# Mutating an antibody Fv against ribosomal protein uL24

The starting design was an antibody Fv modelled against large ribosomal subunit protein uL24, with its heavy chain (HC) across several target strands and its light chain (LC) beside a lysine-bearing loop.

Target: MQIRKGDTVVVISGKDKGKVGTVLRAIPKANKVVVEGVNVQTKHAKATRTSASEIKHIEGPIDASNVMFYEKDSKQGVRLGTKIENGKKVRYSKKTNAVVD

Starting design: VH: QVQLVQSGAEVKKPGASVKVSCKASGYEFMKHMMNWMRQAPGQGLEWMGFIFPAIDETTYADKFQGRVTFTLDTSISTAYMELSRLRSDDTAVYYCARGNVDHGQALDYWGQGTLVTVSS VL: DVVMTQSPLSLPVTLGQPASISCRSSQSLLQSNGNNYLHWYLQKPGQSPQLLIYLGSNRYSGVPDRFSGSGSGTDFTLKISRVEAEDVGVYYCMQSLNELRTFGQGTKLEIK

Folding the sequences together gives this model.
């Protein structure tokens, strides 16, 4: 999975298609990501001894295949590749060959 | 201010093509889908499809698949709709409208409409 | 495709009285985020359509508070608490659940 926490991504399928947001968390083993403002779910938190019941709006995970890395300068989704540069693995835009790390 | 300004009315013969432009201003053109609709005289609204600039993706309603093409000129924030092999029942007002990504793709700004008349 | 069915198709109303328009979908428009992907538009005579209500019940900016949307799942209602002369036109519902959008047939509101 090439999408990482802190990346800006665009949603390319589903009910949130078109949203752009920051990856809050990556879940590589499940091939899922949590993206700010995407797949927001309404949950009822039951009352406890220390807090009242409440309604929460929490981003749920989505399949990483439903997002693309969002290149802010071109304002377009791009696919990523991996290459070695100066002895380090870096990600690059397959559209422009520019390093994104 | 968000604005969608469409090209002027057109008169075409059956079998011809028409290309309608929709120039957008006042918002981030790349972040919002551009939808196309038409409305035949005295009839309801009919959705034709959209183009999503950020990923250069088009979706066409089945009825228009194979006859309609959506394109962009992102340098001037303009969307185009081209309808080919025109028939008399393609006579309609054609609209562009922006899908608001934050409002579930509700169509919040509409162009003024472009009358296309197809007559022999 | 999701089929959208409006009723009535013609709605004569006395000025100052309430009006109600129904819209039904062939499948649920409610998503896990709690939103219904259903929107209402008004097309006044000679004008482009304008957005009234988005996501089932949210009044769009500048829309008078006499307009309200309600319903969930497959059944939706647009209400006008007191019809004014400027409310004349054709009302459409539209779904945006998936990639394909579909409009209802339209409801023509007239003052009688």
């Amino acid at each position: 999975m090439q999408i990482r926490k802190g990346d800006t991504v665009v949603v390319i399928s589903g009910k949130d298609k078109g949203k752009v947001g920051t990856v809050l968390r990556a879940i590589p083993k499940a091939n899922k990501v949590v993206v700010e403002g995407v797949n927001v779910q309404t949950k009822h938190a039951k009352a406890t001894r220390t807090s009242a019941s409440e309604i929460k709006h929490i981003e749920g995970p989505i399949d990483a295949s439903n997002v693309m890395f969002y290149e802010k300068d071109s304002k377009q989704g791009v696919r990523l590749g991996t290459k070695i540069e100066n002895g380090k693995k870096v990600r690059y835009s397959k559209k422009t060959n520019a390093v994104v790390d | 201010q968000v604005q969608l300004v469409q090209s002027g009315a057109e008169v075409k013969k059956p079998g011809a093509s028409v290309k309608v432009s929709c120039k957008a201003s006042g918002y981030e053109f790349m972040k919002h889908m551009m939808n196309w609709m038409r409305q035949a005289p005295g009839q309801g609204l009919e959705w034709m499809g959209f183009i999503f600039p950020a990923i250069d993706e088009t979706t066409y309603a089945d009825k228009f698949q194979g006859r309609v093409t959506f394109t962009l000129d992102t340098s001037i924030s303009t969307a185009y709709m081209e309808l080919s092999r025109l028939r008399s029942d393609d006579t309609a007002v054609y609209y562009c409208a922006r899908g608001n990504v934050d409002h579930g793709q509700a169509l919040d700004y509409w162009g003024q409409g472009t009358l296309v008349t197809v007559s022999s | 495709d999701v089929v959208m069915t409006q009723s009535p198709l013609s709605l004569p109303v006395t000025l100052g009285q309430p009006a109600s328009i129904s819209c039904r979908s062939s499948q649920s428009l409610l998503q896990s985020n709690g939103n219904n992907y259903l929107h209402w538009y008004l097309q006044k005579p000679g004008q482009s359509p304008q957005l009234l209500i988005y996501l089932g019940s949210n009044r769009y900016s500048g829309v008078p508070d006499r307009f309200s949307g309600s319903g969930s799942g497959t059944d939706f209602t647009l209400k006008i608490s007191r019809v004014e002369a400027e409310d004349v036109g054709v009302y459409y519902c539209m779904q945006s659940l998936n990639e394909l959008r579909t409009f209802g047939q339209g409801t023509k509101l007239e003052i009688k």

Numbering is sequential along each chain, and residues without an HC or LC label belong to the target. Target Lys17 formed salt bridges with HC Glu57 and LC Glu99, lay against HC Met33, and hydrogen-bonded through its backbone to HC Gln105. HC Phe52 covered Val10 and Gly18, while HC Ile55 met Ile12 and Met68. HC Glu28 and HC Met30 reached Lys75, and LC Gln31 and LC Asn33 rested on Lys15.

All structures and binding effects here were computed, not measured. Each trial was compared with the best design so far, called the template.

## Trial 1: HC Pro53Ala

HC Pro53Ala underperformed in silico. The CDR-H2 proline had only grazed Gln76, and the variant could not be placed reliably. Contacts did not explain the loss, although proline's rigid ring may have shaped the loop.

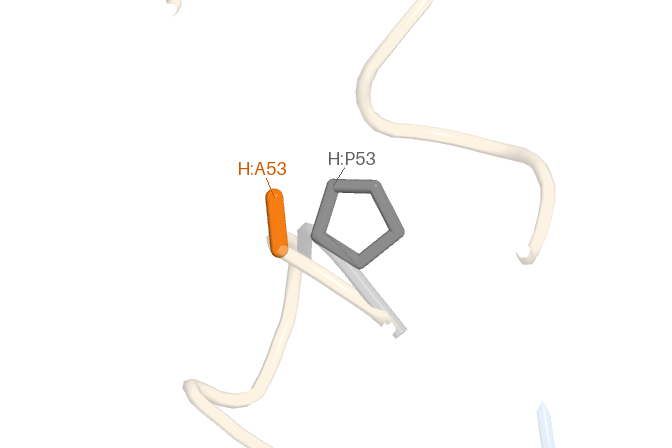
HC Pro53Ala is shown with the old side chain gray and the new one orange; target residues, otherwise blue, are too distant to appear. Only one of the repeated predictions is pictured each time, with dashes for its possible hydrogen bonds; a bond that most other predictions lack is treated as absent in the text.

## Trial 2: HC Met30Asp, HC Phe52Asn, LC Ser32Asn

This trio was predicted to bind far more weakly, with no dependable pose. HC Met30 had contacted Lys75 and Gln76, HC Phe52 had covered Val10 and Gly18, and LC Ser32 had been peripheral. Replacing two hydrophobic side chains with short polar ones probably sacrificed packing.

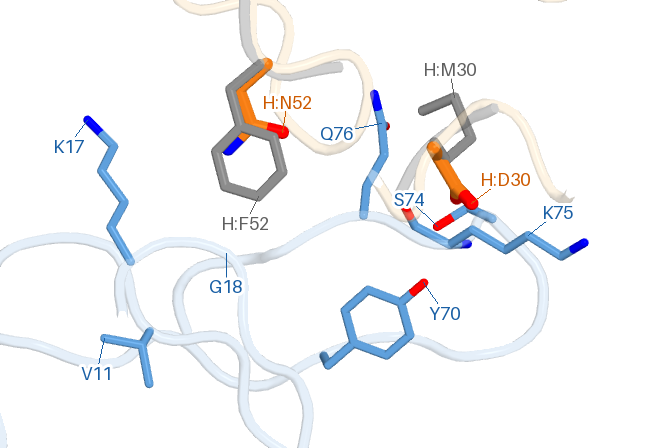
HC Phe52Asn and HC Met30Asp are overlaid on the template pose near Gly18, Lys75 and Gln76.

## Trial 3: HC Ala54Trp, LC Tyr37Glu

These mutations came out far behind in the prediction, and their placement was uncertain. HC Ala54 had shared a backbone hydrogen bond with Gly77, while LC Tyr37 had skimmed Lys15 and Asp16. Tryptophan's bulk or a new acid near Asp16 could have been responsible.

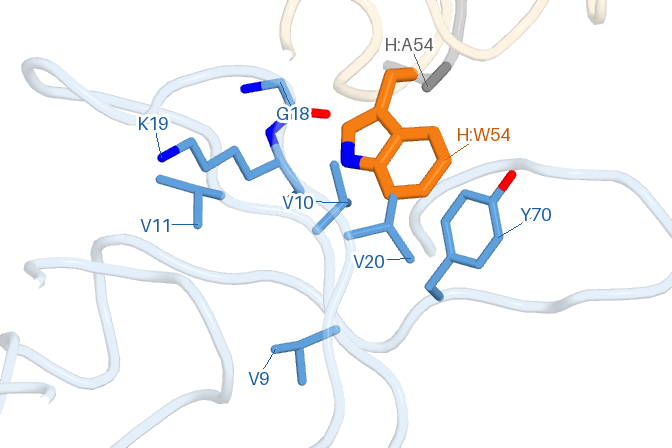
HC Ala54Trp is overlaid on the template pose near Val10, Val20 and Tyr70.

## Trial 4: HC Phe50Met, HC Phe52Tyr, LC Tyr37Leu

Together, these were predicted to diminish binding sharply, leaving no trustworthy pose. HC Phe50 and LC Tyr37 had made only glancing contacts. The added hydroxyl at HC 52 may have been awkward to bury beside Val10, but its effect was not isolated.

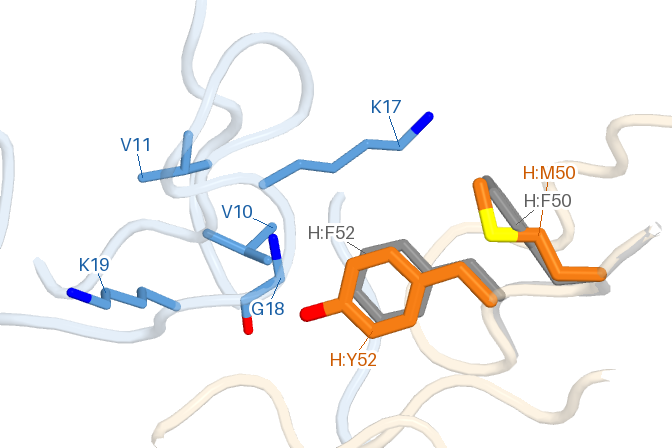
HC Phe52Tyr and HC Phe50Met are overlaid on the template pose near Val10, Lys17 and Gly18.

## Trial 5: LC Glu99Asp

LC Glu99Asp was predicted to bind more tightly and became the template. Aspartate kept both the packing and the salt bridge with Lys17. LC Ser32 also gained a hydrogen bond to Lys15, and LC Tyr37 gained one to that lysine's backbone. The shorter acid may have let the light chain settle closer.

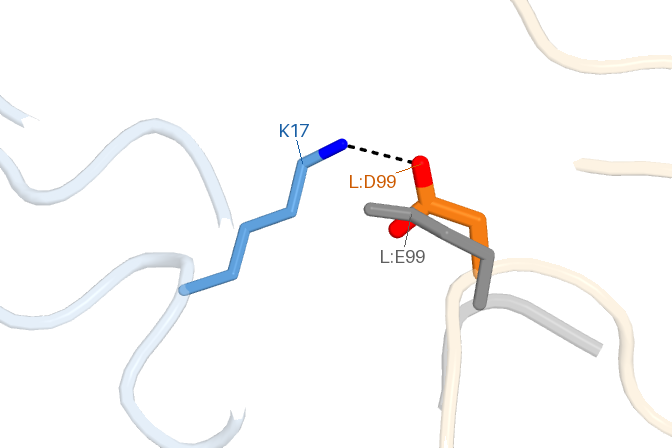
LC Glu99Asp is shown beside Lys17.

## Trial 6: HC Met33Asp

HC Met33Asp underperformed badly in silico. Methionine had lain against Lys17, and the variant had no reliable pose. That lysine already had two acidic partners, so a third may have added repulsion while removing nonpolar cover from its hydrocarbon stem.

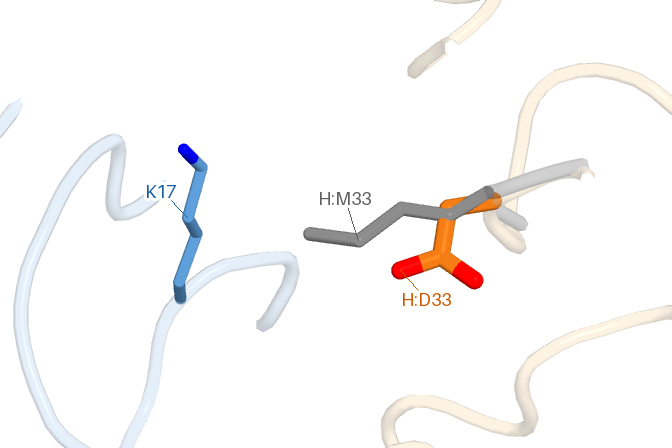
HC Met33Asp is overlaid on the template pose beside Lys17.

## Trial 7: LC Tyr37Thr, LC Asp99Ile

The prediction put this pair far behind, without a convincing pose. Isoleucine could not replace the salt bridge to Lys17, and threonine was probably too short to preserve tyrosine's bond to the Lys15 backbone.

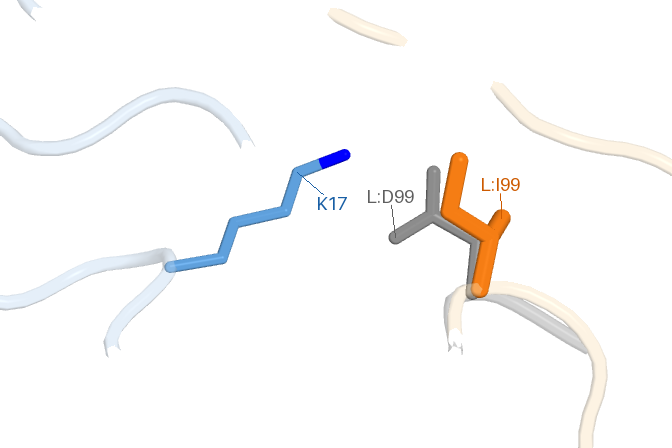
LC Asp99Ile is overlaid on the template pose beside Lys17.

## Trial 8: HC Lys31Glu, LC Asn33Asp

This pair outperformed the template in silico and was carried forward. Where HC Lys31 had brushed Gly18 and Tyr70, glutamate packed against Tyr70, hydrogen-bonded to it and formed a salt bridge with Lys75. LC 33 stayed against Lys15, although both hydrogen bonds gained in trial 5 disappeared. Extra negative charge plausibly suited this lysine-rich surface, but neither mutation was tested alone.

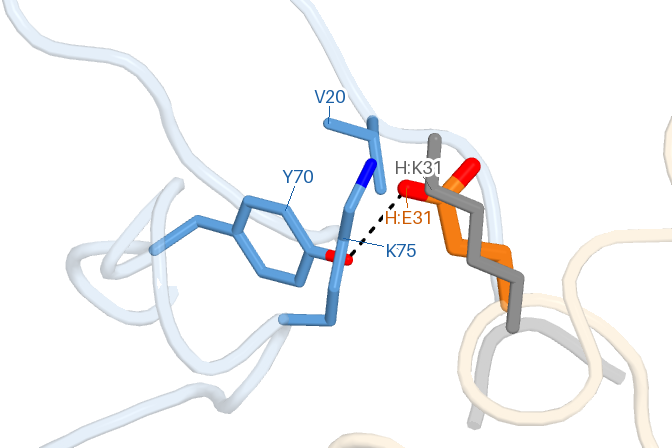
HC Lys31Glu is shown with Val20, Tyr70 and Lys75.

## Trial 9: HC Glu57Asp

HC Glu57Asp was predicted to diminish binding. The Lys17 salt bridge survived and HC Phe50 gained contact with that lysine, but HC Glu31 lost its packing against Tyr70. Keeping the bridge with a shorter acid may have shifted the heavy chain unfavorably.

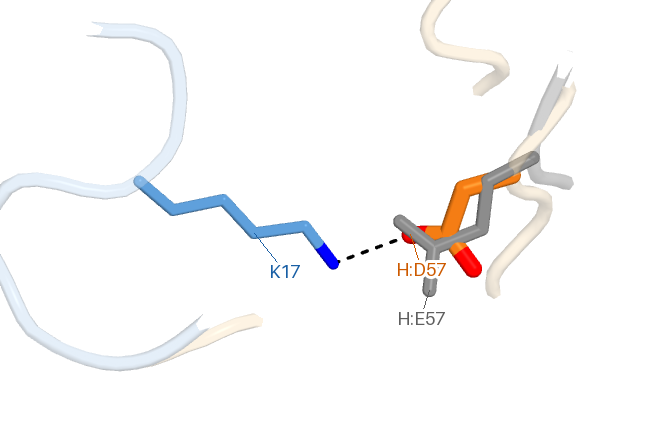
HC Glu57Asp is shown beside Lys17.

## Trial 10: HC Phe29Ile, HC Glu31Ser, HC Ala54Ile

These three came out ahead in the prediction and entered the template. HC Ile54 retained the backbone bond to Gly77 and added packing against Val10, Tyr70 and Gln76. HC Ser31 gave up glutamate's contacts, and HC 29 had no persistent contact before or after. Meanwhile, HC Phe52 exchanged Val10 for Lys17. This trial alone could not assign the credit.

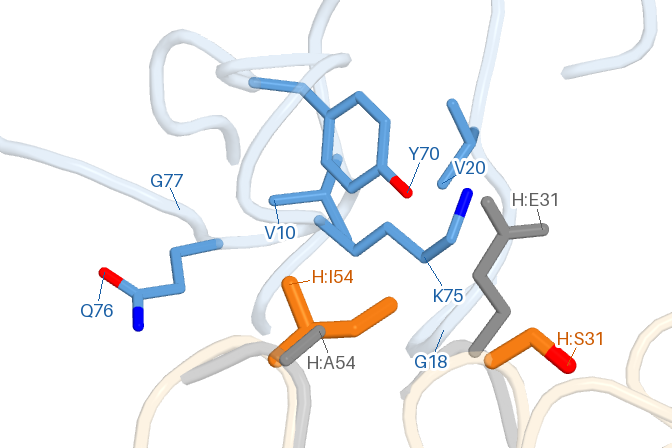
HC Ala54Ile and HC Glu31Ser are shown with Val10, Tyr70, Lys75, Gln76 and Gly77.

## Trial 11: HC Ile54Ala

HC Ile54Ala came out about level in the prediction, so the template kept isoleucine. Alanine lost the extra packing but held the Gly77 bond. The previous gain therefore probably involved HC 29, HC 31 or both, in a way the contacts did not explain.

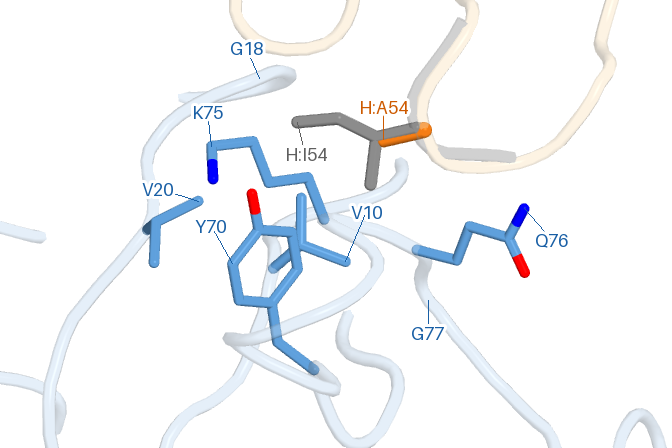
HC Ile54Ala is shown with Val10, Tyr70, Gln76 and Gly77.

## Trial 12: LC Asp99Thr

LC Asp99Thr was predicted to bind much more weakly. Threonine lost both the salt bridge and the packing with Lys17, and HC Met30 slipped off Lys75. Alongside trials 5 and 7, this suggested that LC 99 needed a negative charge, preferably on a short side chain.

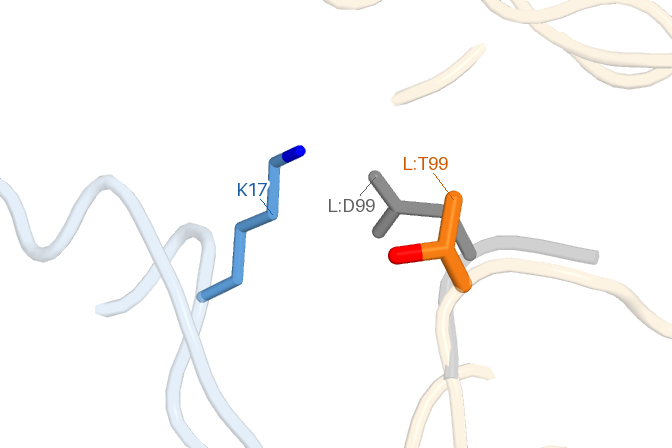
LC Asp99Thr is shown beside Lys17.

## Trial 13: HC Phe52Leu, HC Asp102Pro

In silico, this combination underperformed by a wide margin. Leucine kept Lys17 but lost Gly18, and proline lost aspartate's faint contact with Lys19. Among other rearrangements, HC Met33 left Lys17. A flat ring may cover glycine better than leucine does, though proline could also have distorted CDR-H3.

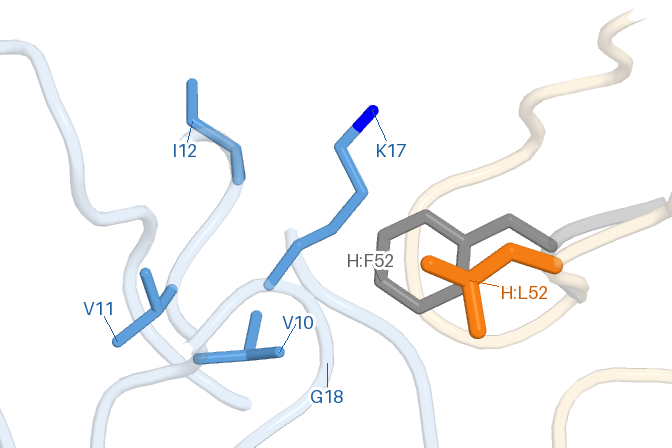
HC Phe52Leu is shown with Val10, Lys17 and Gly18.

## Trial 14: HC Glu28Asp, HC Ile55Asp

Much weaker binding was predicted for this pair, which could not be positioned with confidence. HC Glu28 had leaned on Lys75, and HC Ile55 on Ile12 and Met68. Placing a charge against that hydrophobic patch seemed the likelier problem.

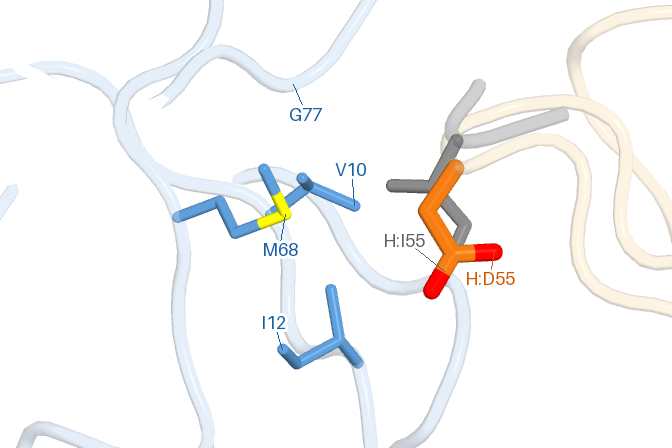
HC Ile55Asp is shown with Val10, Ile12, Met68 and Gly77.

## Trial 15: HC Ile54Tyr, HC Gln105Ser, LC Asp33Glu

This set fell far behind in the prediction. Tyrosine kept the Gly77 bond and traded Gln76 for Gly18 and Val20, while LC Glu33 added Gln41. Serine, however, lost glutamine's hydrogen bond to the Lys17 backbone. That loss, or strain from the larger residues, may have outweighed the added packing.

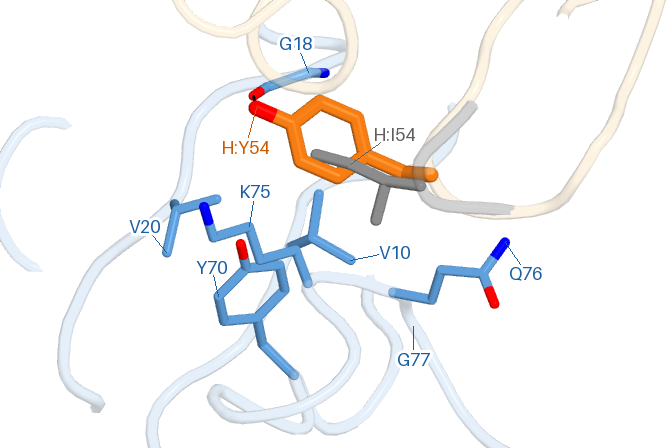
HC Ile54Tyr is shown with Val10, Gly18, Val20, Tyr70 and Gly77.

## Trial 16: HC Ile55Trp, LC Tyr37Gln

These mutations were predicted to diminish binding greatly, and no clear pose emerged. Tryptophan may have been too large for isoleucine's place on Ile12 and Met68, while glutamine removed an aromatic side chain that had rested on Lys15.

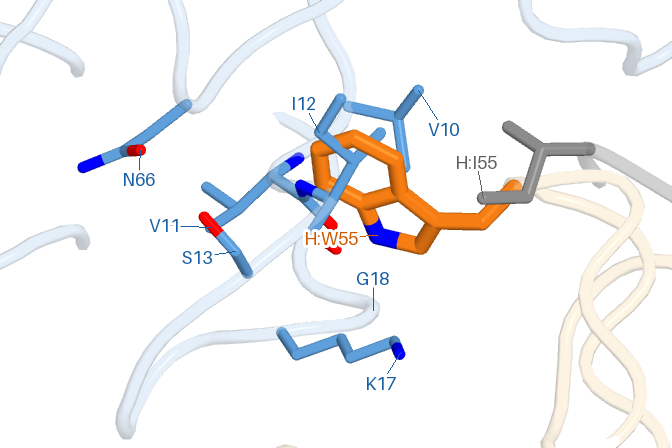
HC Ile55Trp is overlaid on the template pose near Val10, Ile12 and Lys17.

## Trial 17: HC Ile54Phe, HC Asp102Gln, LC Asp33Asn

This variant strongly underperformed in silico and lacked a credible pose. It removed acids near Lys19 and Lys15 and put a ring where isoleucine had met Val10, Tyr70 and Gln76. Crowding and reduced electrostatic attraction were both possible causes.

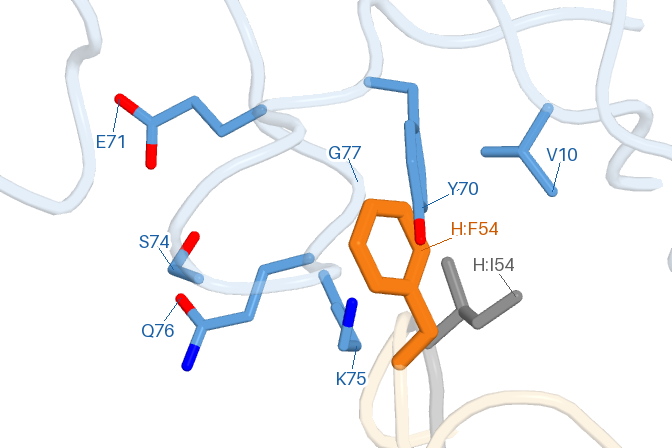
HC Ile54Phe is overlaid on the template pose near Val10, Tyr70 and Gln76.

## The final design and what the target favors

The best design came from trial 10 and was predicted to bind far more tightly than the start, with a confidently modelled interface. It carried HC Phe29Ile, HC Lys31Ser, HC Ala54Ile, LC Asn33Asp and LC Glu99Asp.

Final design: VH: QVQLVQSGAEVKKPGASVKVSCKASGYEIMSHMMNWMRQAPGQGLEWMGFIFPIIDETTYADKFQGRVTFTLDTSISTAYMELSRLRSDDTAVYYCARGNVDHGQALDYWGQGTLVTVSS VL: DVVMTQSPLSLPVTLGQPASISCRSSQSLLQSDGNNYLHWYLQKPGQSPQLLIYLGSNRYSGVPDRFSGSGSGTDFTLKISRVEAEDVGVYYCMQSLNDLRTFGQGTKLEIK

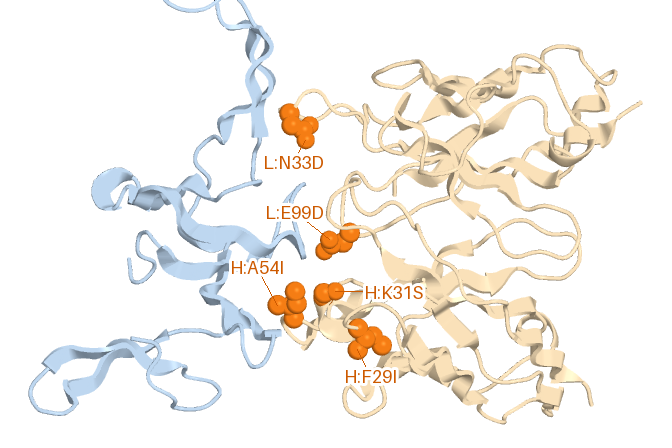
The final complex is shown with the target pale blue, the binder pale orange and side chains that differ from the start as orange spheres.

The predictions favored surrounding target Lys17 with a short acid at LC 99, a longer acid at HC 57 and nonpolar methionine at HC 33. They also favored keeping HC Pro53. Combined mutations gave less direct support to HC Phe52 over Gly18, HC Ile55 on Ile12 and Met68, HC Gln105 at the Lys17 backbone, and LC Asp33 and LC Tyr37 beside Lys15. At HC 54, alanine and isoleucine served about equally, both keeping the backbone bond to Gly77.

The predictions argued against neutralizing LC 99 or putting acids in place of hydrophobic contacts, however basic the nearby surface. Every variant with an aromatic residue at HC 54 or HC 55 also fell far behind, though always in company with other mutations.